The target was a ProQ/FINO family protein from Thiothrix, possibly a single domain of it.

Target sequence: MNGFNVWLNFQPLALGIDKDLFKLVNDEQFPGGSKKVVQKVLKMHTRHGRYLAALVQGGERYQLEGVINGVVSEPERLWAAEKIKARQ

Starting nanobody, numbered sequentially along the chain rather than by an antibody scheme: QVQLVESGGGLVQAGDSLRLSCAASGRTISNYPMGWFRQALGKEREFVAVISSSGDMTYYTDSVKGRFTISRDNAKNTVYLQMNSLKPEDTAVYYCARFDITVSSSDGTSRLRLYWGQGTQVTVSS

The two are predicted to dock like this:
Amino acid sequence: MNGFNVWLNFQPLALGIDKDLFKLVNDEQFPGGSKKVVQKVLKMHTRHGRYLAALVQGGERYQLEGVINGVVSEPERLWAAEKIKARQ
Amino acid sequence: QVQLVESGGGLVQAGDSLRLSCAASGRTISNYPMGWFRQALGKEREFVAVISSSGDMTYYTDSVKGRFTISRDNAKNTVYLQMNSLKPEDTAVYYCARFDITVSSSDGTSRLRLYWGQGTQVTVSS
């Protein structure tokens, strides 16, 4: 039973998370995938309303496995707030 | 645990349209990006399209842009691929997929995993 799932709970992700996701593309379980598809999937995730709300709230950033790696900065909080506002 | 069943394939002529459906059961798909891949005989399975969980973002491989449209109906737990202006080169088995990132409970490692359906054959004759 998995305890904490950073991705499914839309927790702020560590900077550089795209490099970690790119390593997963070479997994035998992602045939026909590419870095570009992974980039699009990540963009879809980080533009989700729950993710933007988590950035506005601030706090810790997480690696996929749950290890804390960084914090949400004030510029990032403001960026997320503007993204939420633009959706109105 | 999710089961994906594709349907709507068949034999058509170049220029025709087809609409593929992917019905999900066992688990909801509403929180996951969903996609379509295809595999022609003797070739690697290749990416076709992906749609965000809410349906507001899409991405297509270049060879199908403008001809194919991915959509979803989360209330019906179903994903669609509208295929217009079909060409012989579109002939393939089409697979629906759910995009997951999972963490293994045994060693804590992350994986990007696709859960696949059984596929539906699309054959486009000239």

The structures and effects on binding below are predictions, presumed plausible but never measured.

In the first step, Y59M/L112Y was computed to be strongly unfavorable, and the starting nanobody remained the template. Y59 in CDR2 had rested against target K36 and K40, and L112 in CDR3 against target L24 and F30. The variant could not be placed reliably on the target, so neither replacement could be singled out.

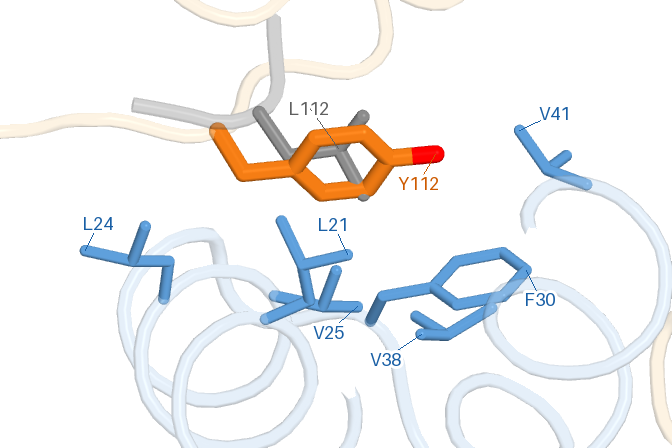
L112Y near target L21, L24, V25, F30, V38 and V41, with the old side chain gray, the new one orange and target residues blue. Each close-up shows one of several predicted models, with close polar atoms joined by dashes; the text counts only contacts that most of the models share.

The CDR3 pair F99Y/L114F was predicted to destabilize the complex severely. F99 had occupied a nonpolar patch formed by target F30, V37 and V41, while L114 also touched target F30. Burying a tyrosine hydroxyl there could be costly, but with two replacements and no dependable model, this remained conjecture.

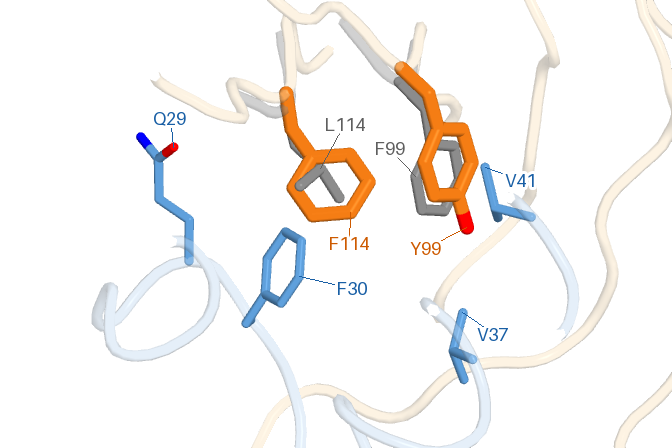
F99Y/L114F with target Q29, F30, V37 and V41.

With T109N/L112F, both in CDR3, the modelled interface was essentially unchanged, and the pair was not kept. N109 only grazed target E65, as threonine had. F112 retained the leucine's contacts with target L24 and F30 and reached V41, suggesting room for an aromatic ring, although the extra reach brought no evident gain.

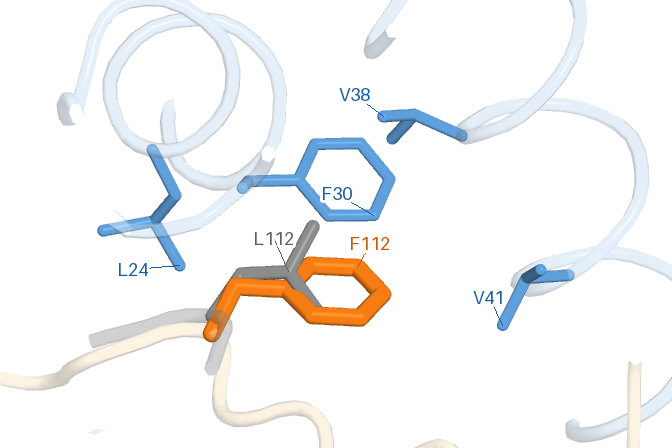
L112F beside target L24, F30, V38 and V41.

L114A was expected to reduce affinity. Alanine still touched target F30, but a methyl group covers much less of an aromatic ring than leucine does. The loss of buried nonpolar surface was the likely cost.

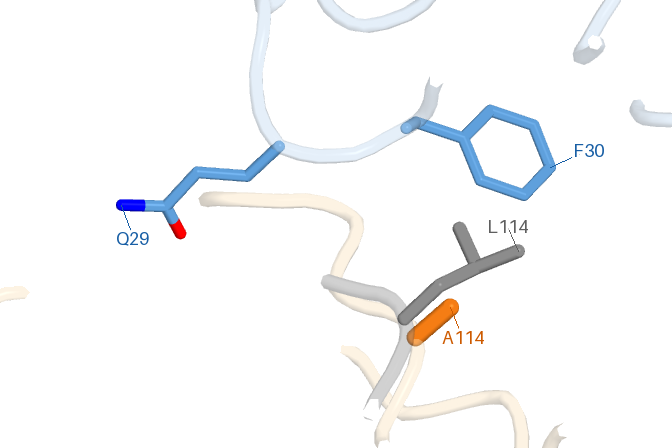
L114A next to target Q29 and F30.

L112W was predicted to stabilize the complex, and this variant became the template. Where leucine had met only target L24 and F30, tryptophan also reached L21, V25, V38 and V41, and it formed a hydrogen bond to the backbone of target L21. Framework F37 of the nanobody gained contact with target F30 as well. The indole apparently suited this pocket between helices because it combines a broad nonpolar face with an NH donor, which both leucine and phenylalanine lack.

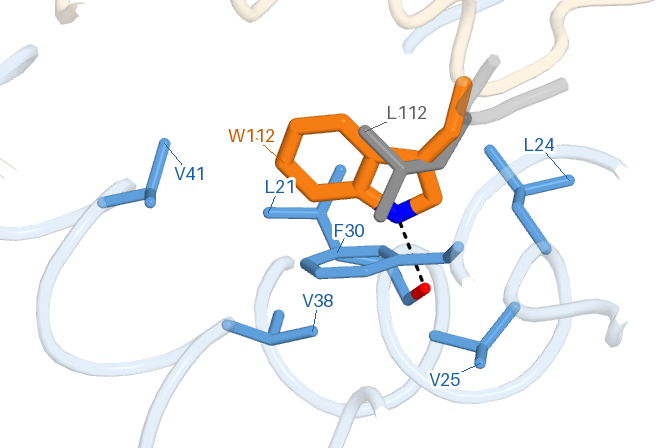
L112W among target L21, L24, V25, F30, V38 and V41.

The next step, S110A in CDR3, was computed to be neutral and was not adopted. Like serine, alanine lay against target L64 and bonded to target E65 through the backbone. A hydrogen bond made by the main chain needs no hydroxyl, which may explain the tolerance.

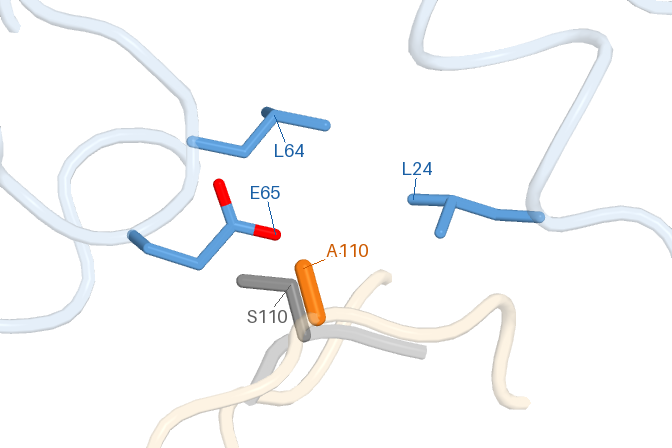
S110A with target L24, L64 and E65.

The modelled interface improved with P33I/L114F, and both replacements entered the template. In CDR1, P33 had scarcely reached target V41 and M44, whereas isoleucine settled against both and against H45 on the same helix. F114 kept the contact with target F30 and added Q29, while framework F37 gained target P31. Both new side chains plausibly buried more surface, but their contributions could not be separated.

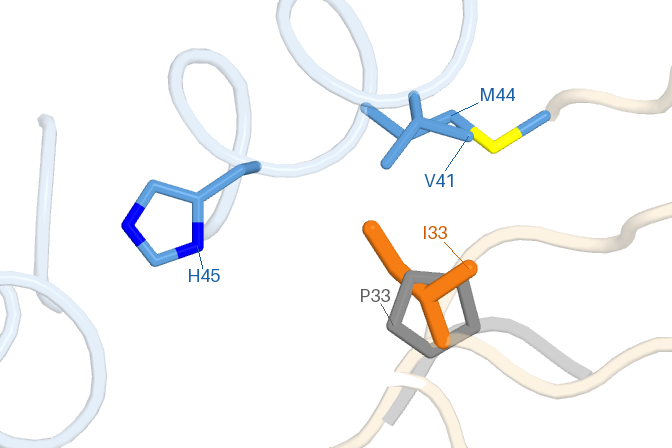
P33I against target V41, M44 and H45.

The double reversion W112L/F114L was computed to be unfavorable. L112 retained only target L24 and F30, losing the deeper pocket contacts and the bond to target L21. L114 stayed on target F30 and made a backbone-to-backbone hydrogen bond with Q29, which evidently did not compensate. Framework F37 and R45 also lost their contacts with the target loop carrying F30 and P31.

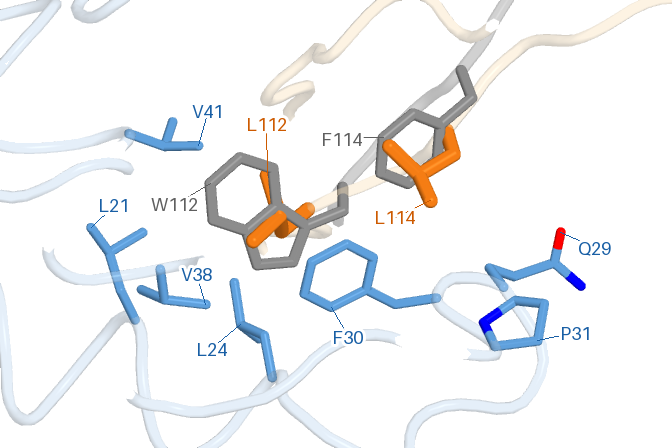
W112L/F114L with target L21, L24, Q29, F30, P31, V38 and V41.

S52A/Y59T, in CDR2, was expected to reduce affinity sharply. In the template, S52 touched target M44, and Y59 lay along target K36, V37 and K40. The variant gave no trustworthy binding orientation. Threonine is probably too short to cover that stretch of helix, and this was the second severe loss involving Y59, although again with another replacement present.

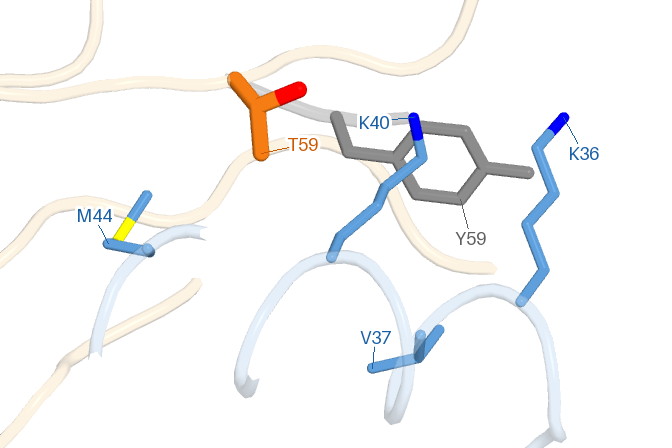
Y59T near target K36, V37, K40 and M44.

T102H in CDR3 left predicted affinity about the same and was set aside. Threonine had only brushed target N5, and histidine found no consistent partner, as would be expected at the margin of an interface.

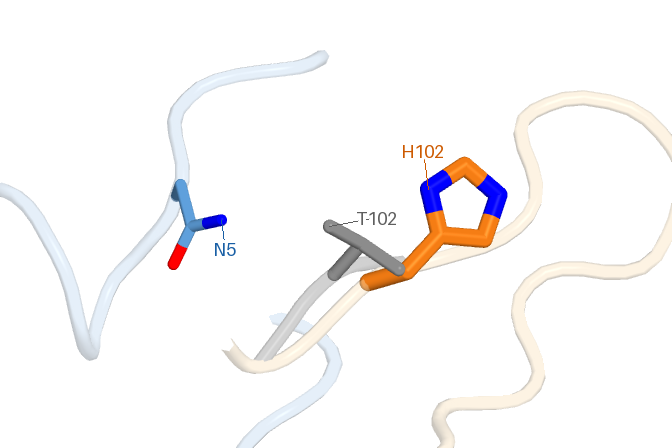
T102H near target N5.

When W112L was made alone, the modelled interface deteriorated. Leucine again withdrew to target L24 and F30 and could not bond to the backbone of L21. Framework F37 lost target F30 and framework R45 lost target P31, while a new contact between nanobody F99 and target W7 did not offset these losses. Tryptophan's advantage therefore held with I33 and F114 in place.

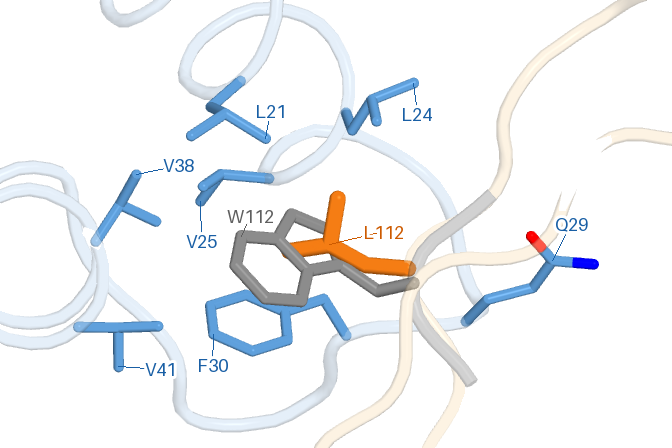
W112L with target L21, L24, V25, Q29, F30, V38 and V41.

The CDR2 pair S52A/S53G was computed to make little difference and was not retained. A52 touched target M44 just as serine had, and G53 gave up only a marginal approach to target H48. Neither hydroxyl seemed important. This tolerance of A52 pointed to Y59T as the likelier cause of the earlier S52A/Y59T result.

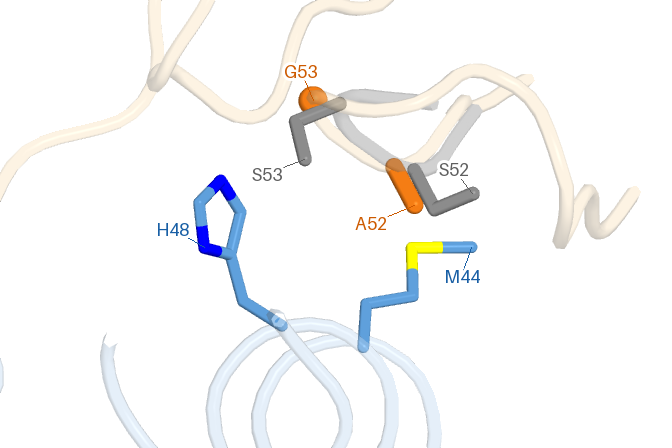
S52A/S53G beside target M44 and H48.

F114R was predicted to destabilize the complex. Arginine lay against target E28 and Q29 and hydrogen-bonded to the E28 backbone, but it left target F30, as did framework F37. An exposed polar bond was apparently a poor exchange for nonpolar cover. Together with L114A, this suggested that position 114 needed a substantial hydrophobic side chain over target F30.

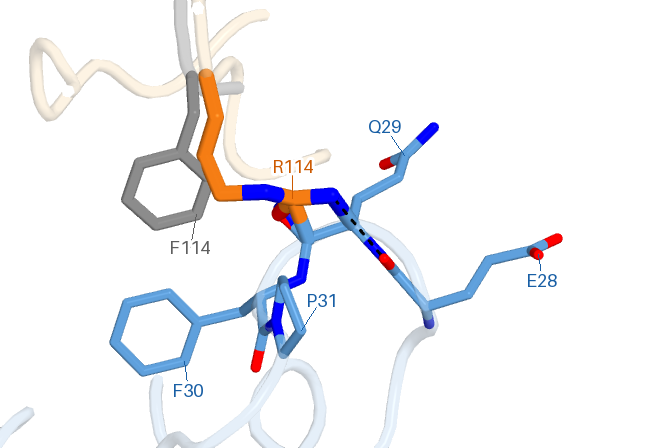
F114R with target E28, Q29, F30 and P31.

The modelled interface deteriorated greatly with Y59D. Aspartate formed a salt bridge with target K40 but lost the tyrosine's contacts with K36 and V37. Although framework F47 gained target K40, nanobody F37 lost target F30 and P31, and nanobody F99 lost target F30. This single replacement showed that Y59 mattered in its own right. Its ring probably served by lying on the valine and the nonpolar stems of the lysines, a role that a complementary charge could not fill.

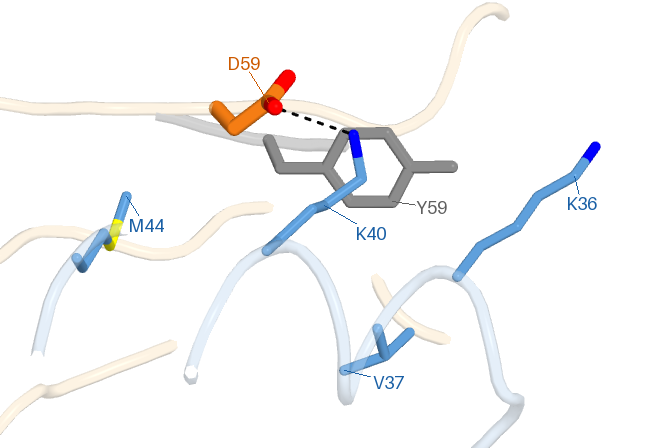
Y59D by target K36, V37, K40 and M44.

N31P/S110I was expected to reduce affinity. In CDR1, proline removed the hydrogen bond from N31 to target H48 and only skimmed target F10. I110 kept target L64 and added L24, but lacked the serine's bond to E65. Nanobody W112 meanwhile lost target V25 and its bond to the L21 backbone. The bulkier isoleucine may have crowded the nearby tryptophan, though the loss in CDR1 could also have contributed.

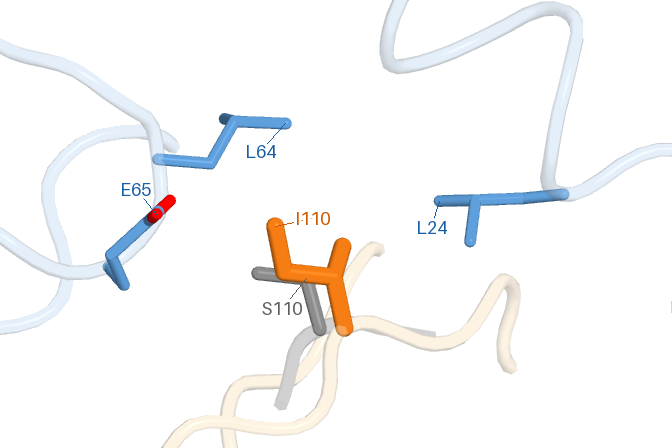
S110I with target L24, L64 and E65.

F99D was computed to be highly unfavorable. The phenylalanine had been in contact with target F30 and V41, and no credible complex emerged with aspartate. The likely reason was that the replacement both removed a large nonpolar surface and brought a charge into a hydrophobic patch, where shedding water is expensive.

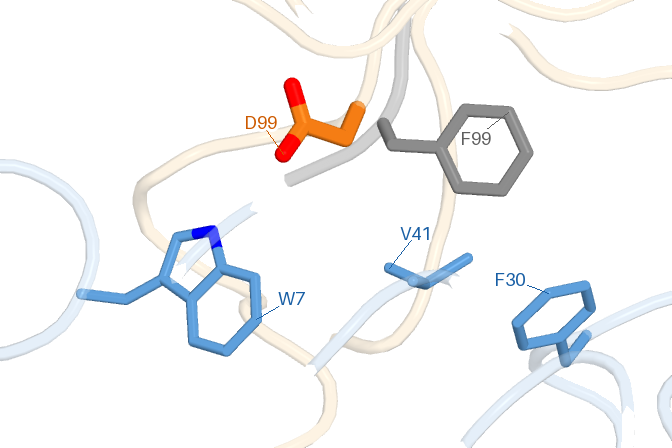
F99D, laid onto the template's pose, with target W7, F30 and V41.

Y59W/G108S was predicted to destabilize the complex markedly, and its position on the target was uncertain. Y59 had covered target K36, V37 and K40, whereas G108 in CDR3 had hardly met target E65. Every variant lacking Y59 had now fared much worse, suggesting that even another aromatic ring might not fit. Loss of glycine's backbone freedom at 108 could not be excluded as a cause.

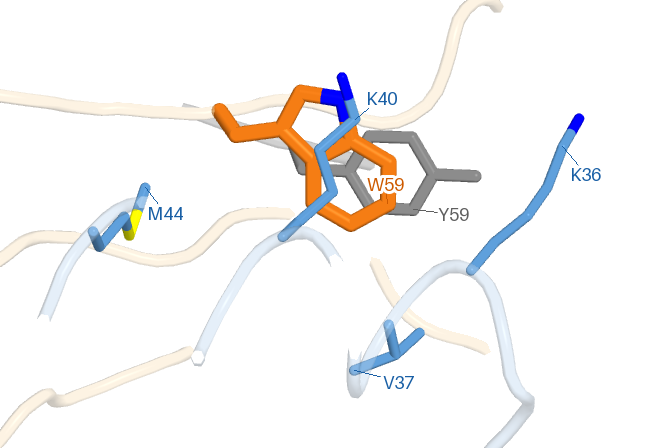
Y59W near target K36, V37, K40 and M44.

S110A/R111Y was expected to enhance affinity, and the pair was carried into the template. A110 lay against target L64 and E65 without the serine's hydrogen bond. R111, also in CDR3, had touched target Q29, whereas tyrosine made only a glancing contact with target L24, and framework F37 lost target F30. These contacts did not explain the gain. Because S110A had been neutral on an earlier template, R111Y or the combination was probably responsible.

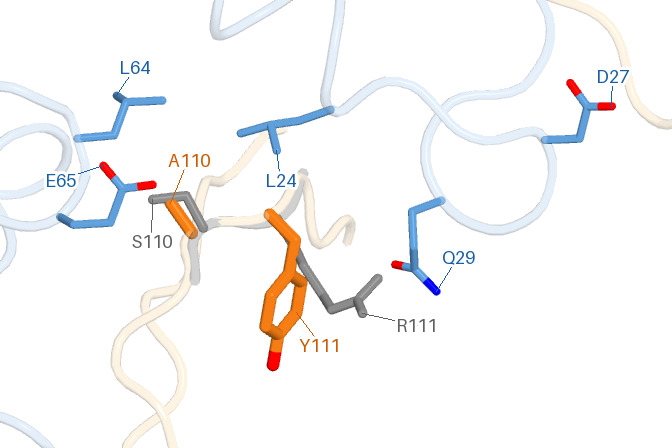
S110A/R111Y with target L24, D27, Q29, L64 and E65.

With I101L/S105I in CDR3, the modelled interface deteriorated severely, and the template was left as it was. L101 preserved the isoleucine's backbone bond to target N5 and its contacts with W7 and L21, and added L64. I105 just reached target N2, where serine had had no regular partner, and nanobody Y111 gained target Q29. Nothing in these contacts accounted for so large a loss.

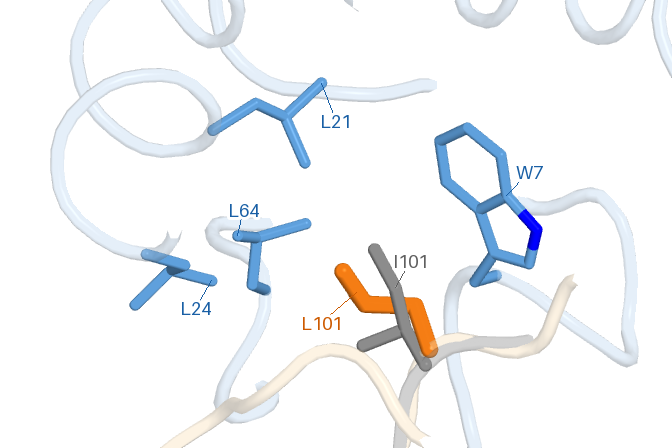
I101L among target W7, L21, L24 and L64.

The best design thus carried P33I/S110A/R111Y/L112W/L114F. Its interface was modelled with confidence, and it was predicted to bind far better than the starting nanobody.

Final sequence: QVQLVESGGGLVQAGDSLRLSCAASGRTISNYIMGWFRQALGKEREFVAVISSSGDMTYYTDSVKGRFTISRDNAKNTVYLQMNSLKPEDTAVYYCARFDITVSSSDGTAYWRFYWGQGTQVTVSS

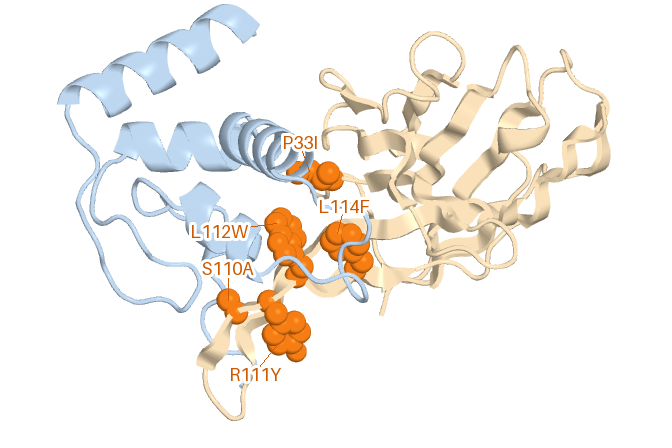
The final complex, with the target pale blue, the nanobody pale orange and side chains that differ from the start as orange spheres.

Overall, the predictions favored broad hydrophobic cover of the surface around target F30 and of the helix running from K36 to R47. The clearest gain came from tryptophan at nanobody position 112, which filled the pocket lined by target L21, L24, V25, F30 and V41 while bonding to the backbone. Phenylalanine at 99 and a large nonpolar residue at 114 completed the cover of target F30, with framework F37, R45 and W116 against the adjacent target P31. Along the helix, the models favored tyrosine at 59 over target V37 and K40, while nanobody I33, V50 and M57 gathered around target M44. The benefit of I33 was seen only together with F114, and that of Y111 only with A110.

The predictions were more permissive at nanobody positions 52, 53 and 102, and accepted either small residue at 110, but they argued for keeping N31 and I101 until tested separately. They disfavored shrinking the side chains at 112 or 114, replacing Y59, and introducing charge at 59, 99 or 114. Even a new salt bridge or hydrogen bond was computed to be a poor trade when it cost nonpolar contact with this target.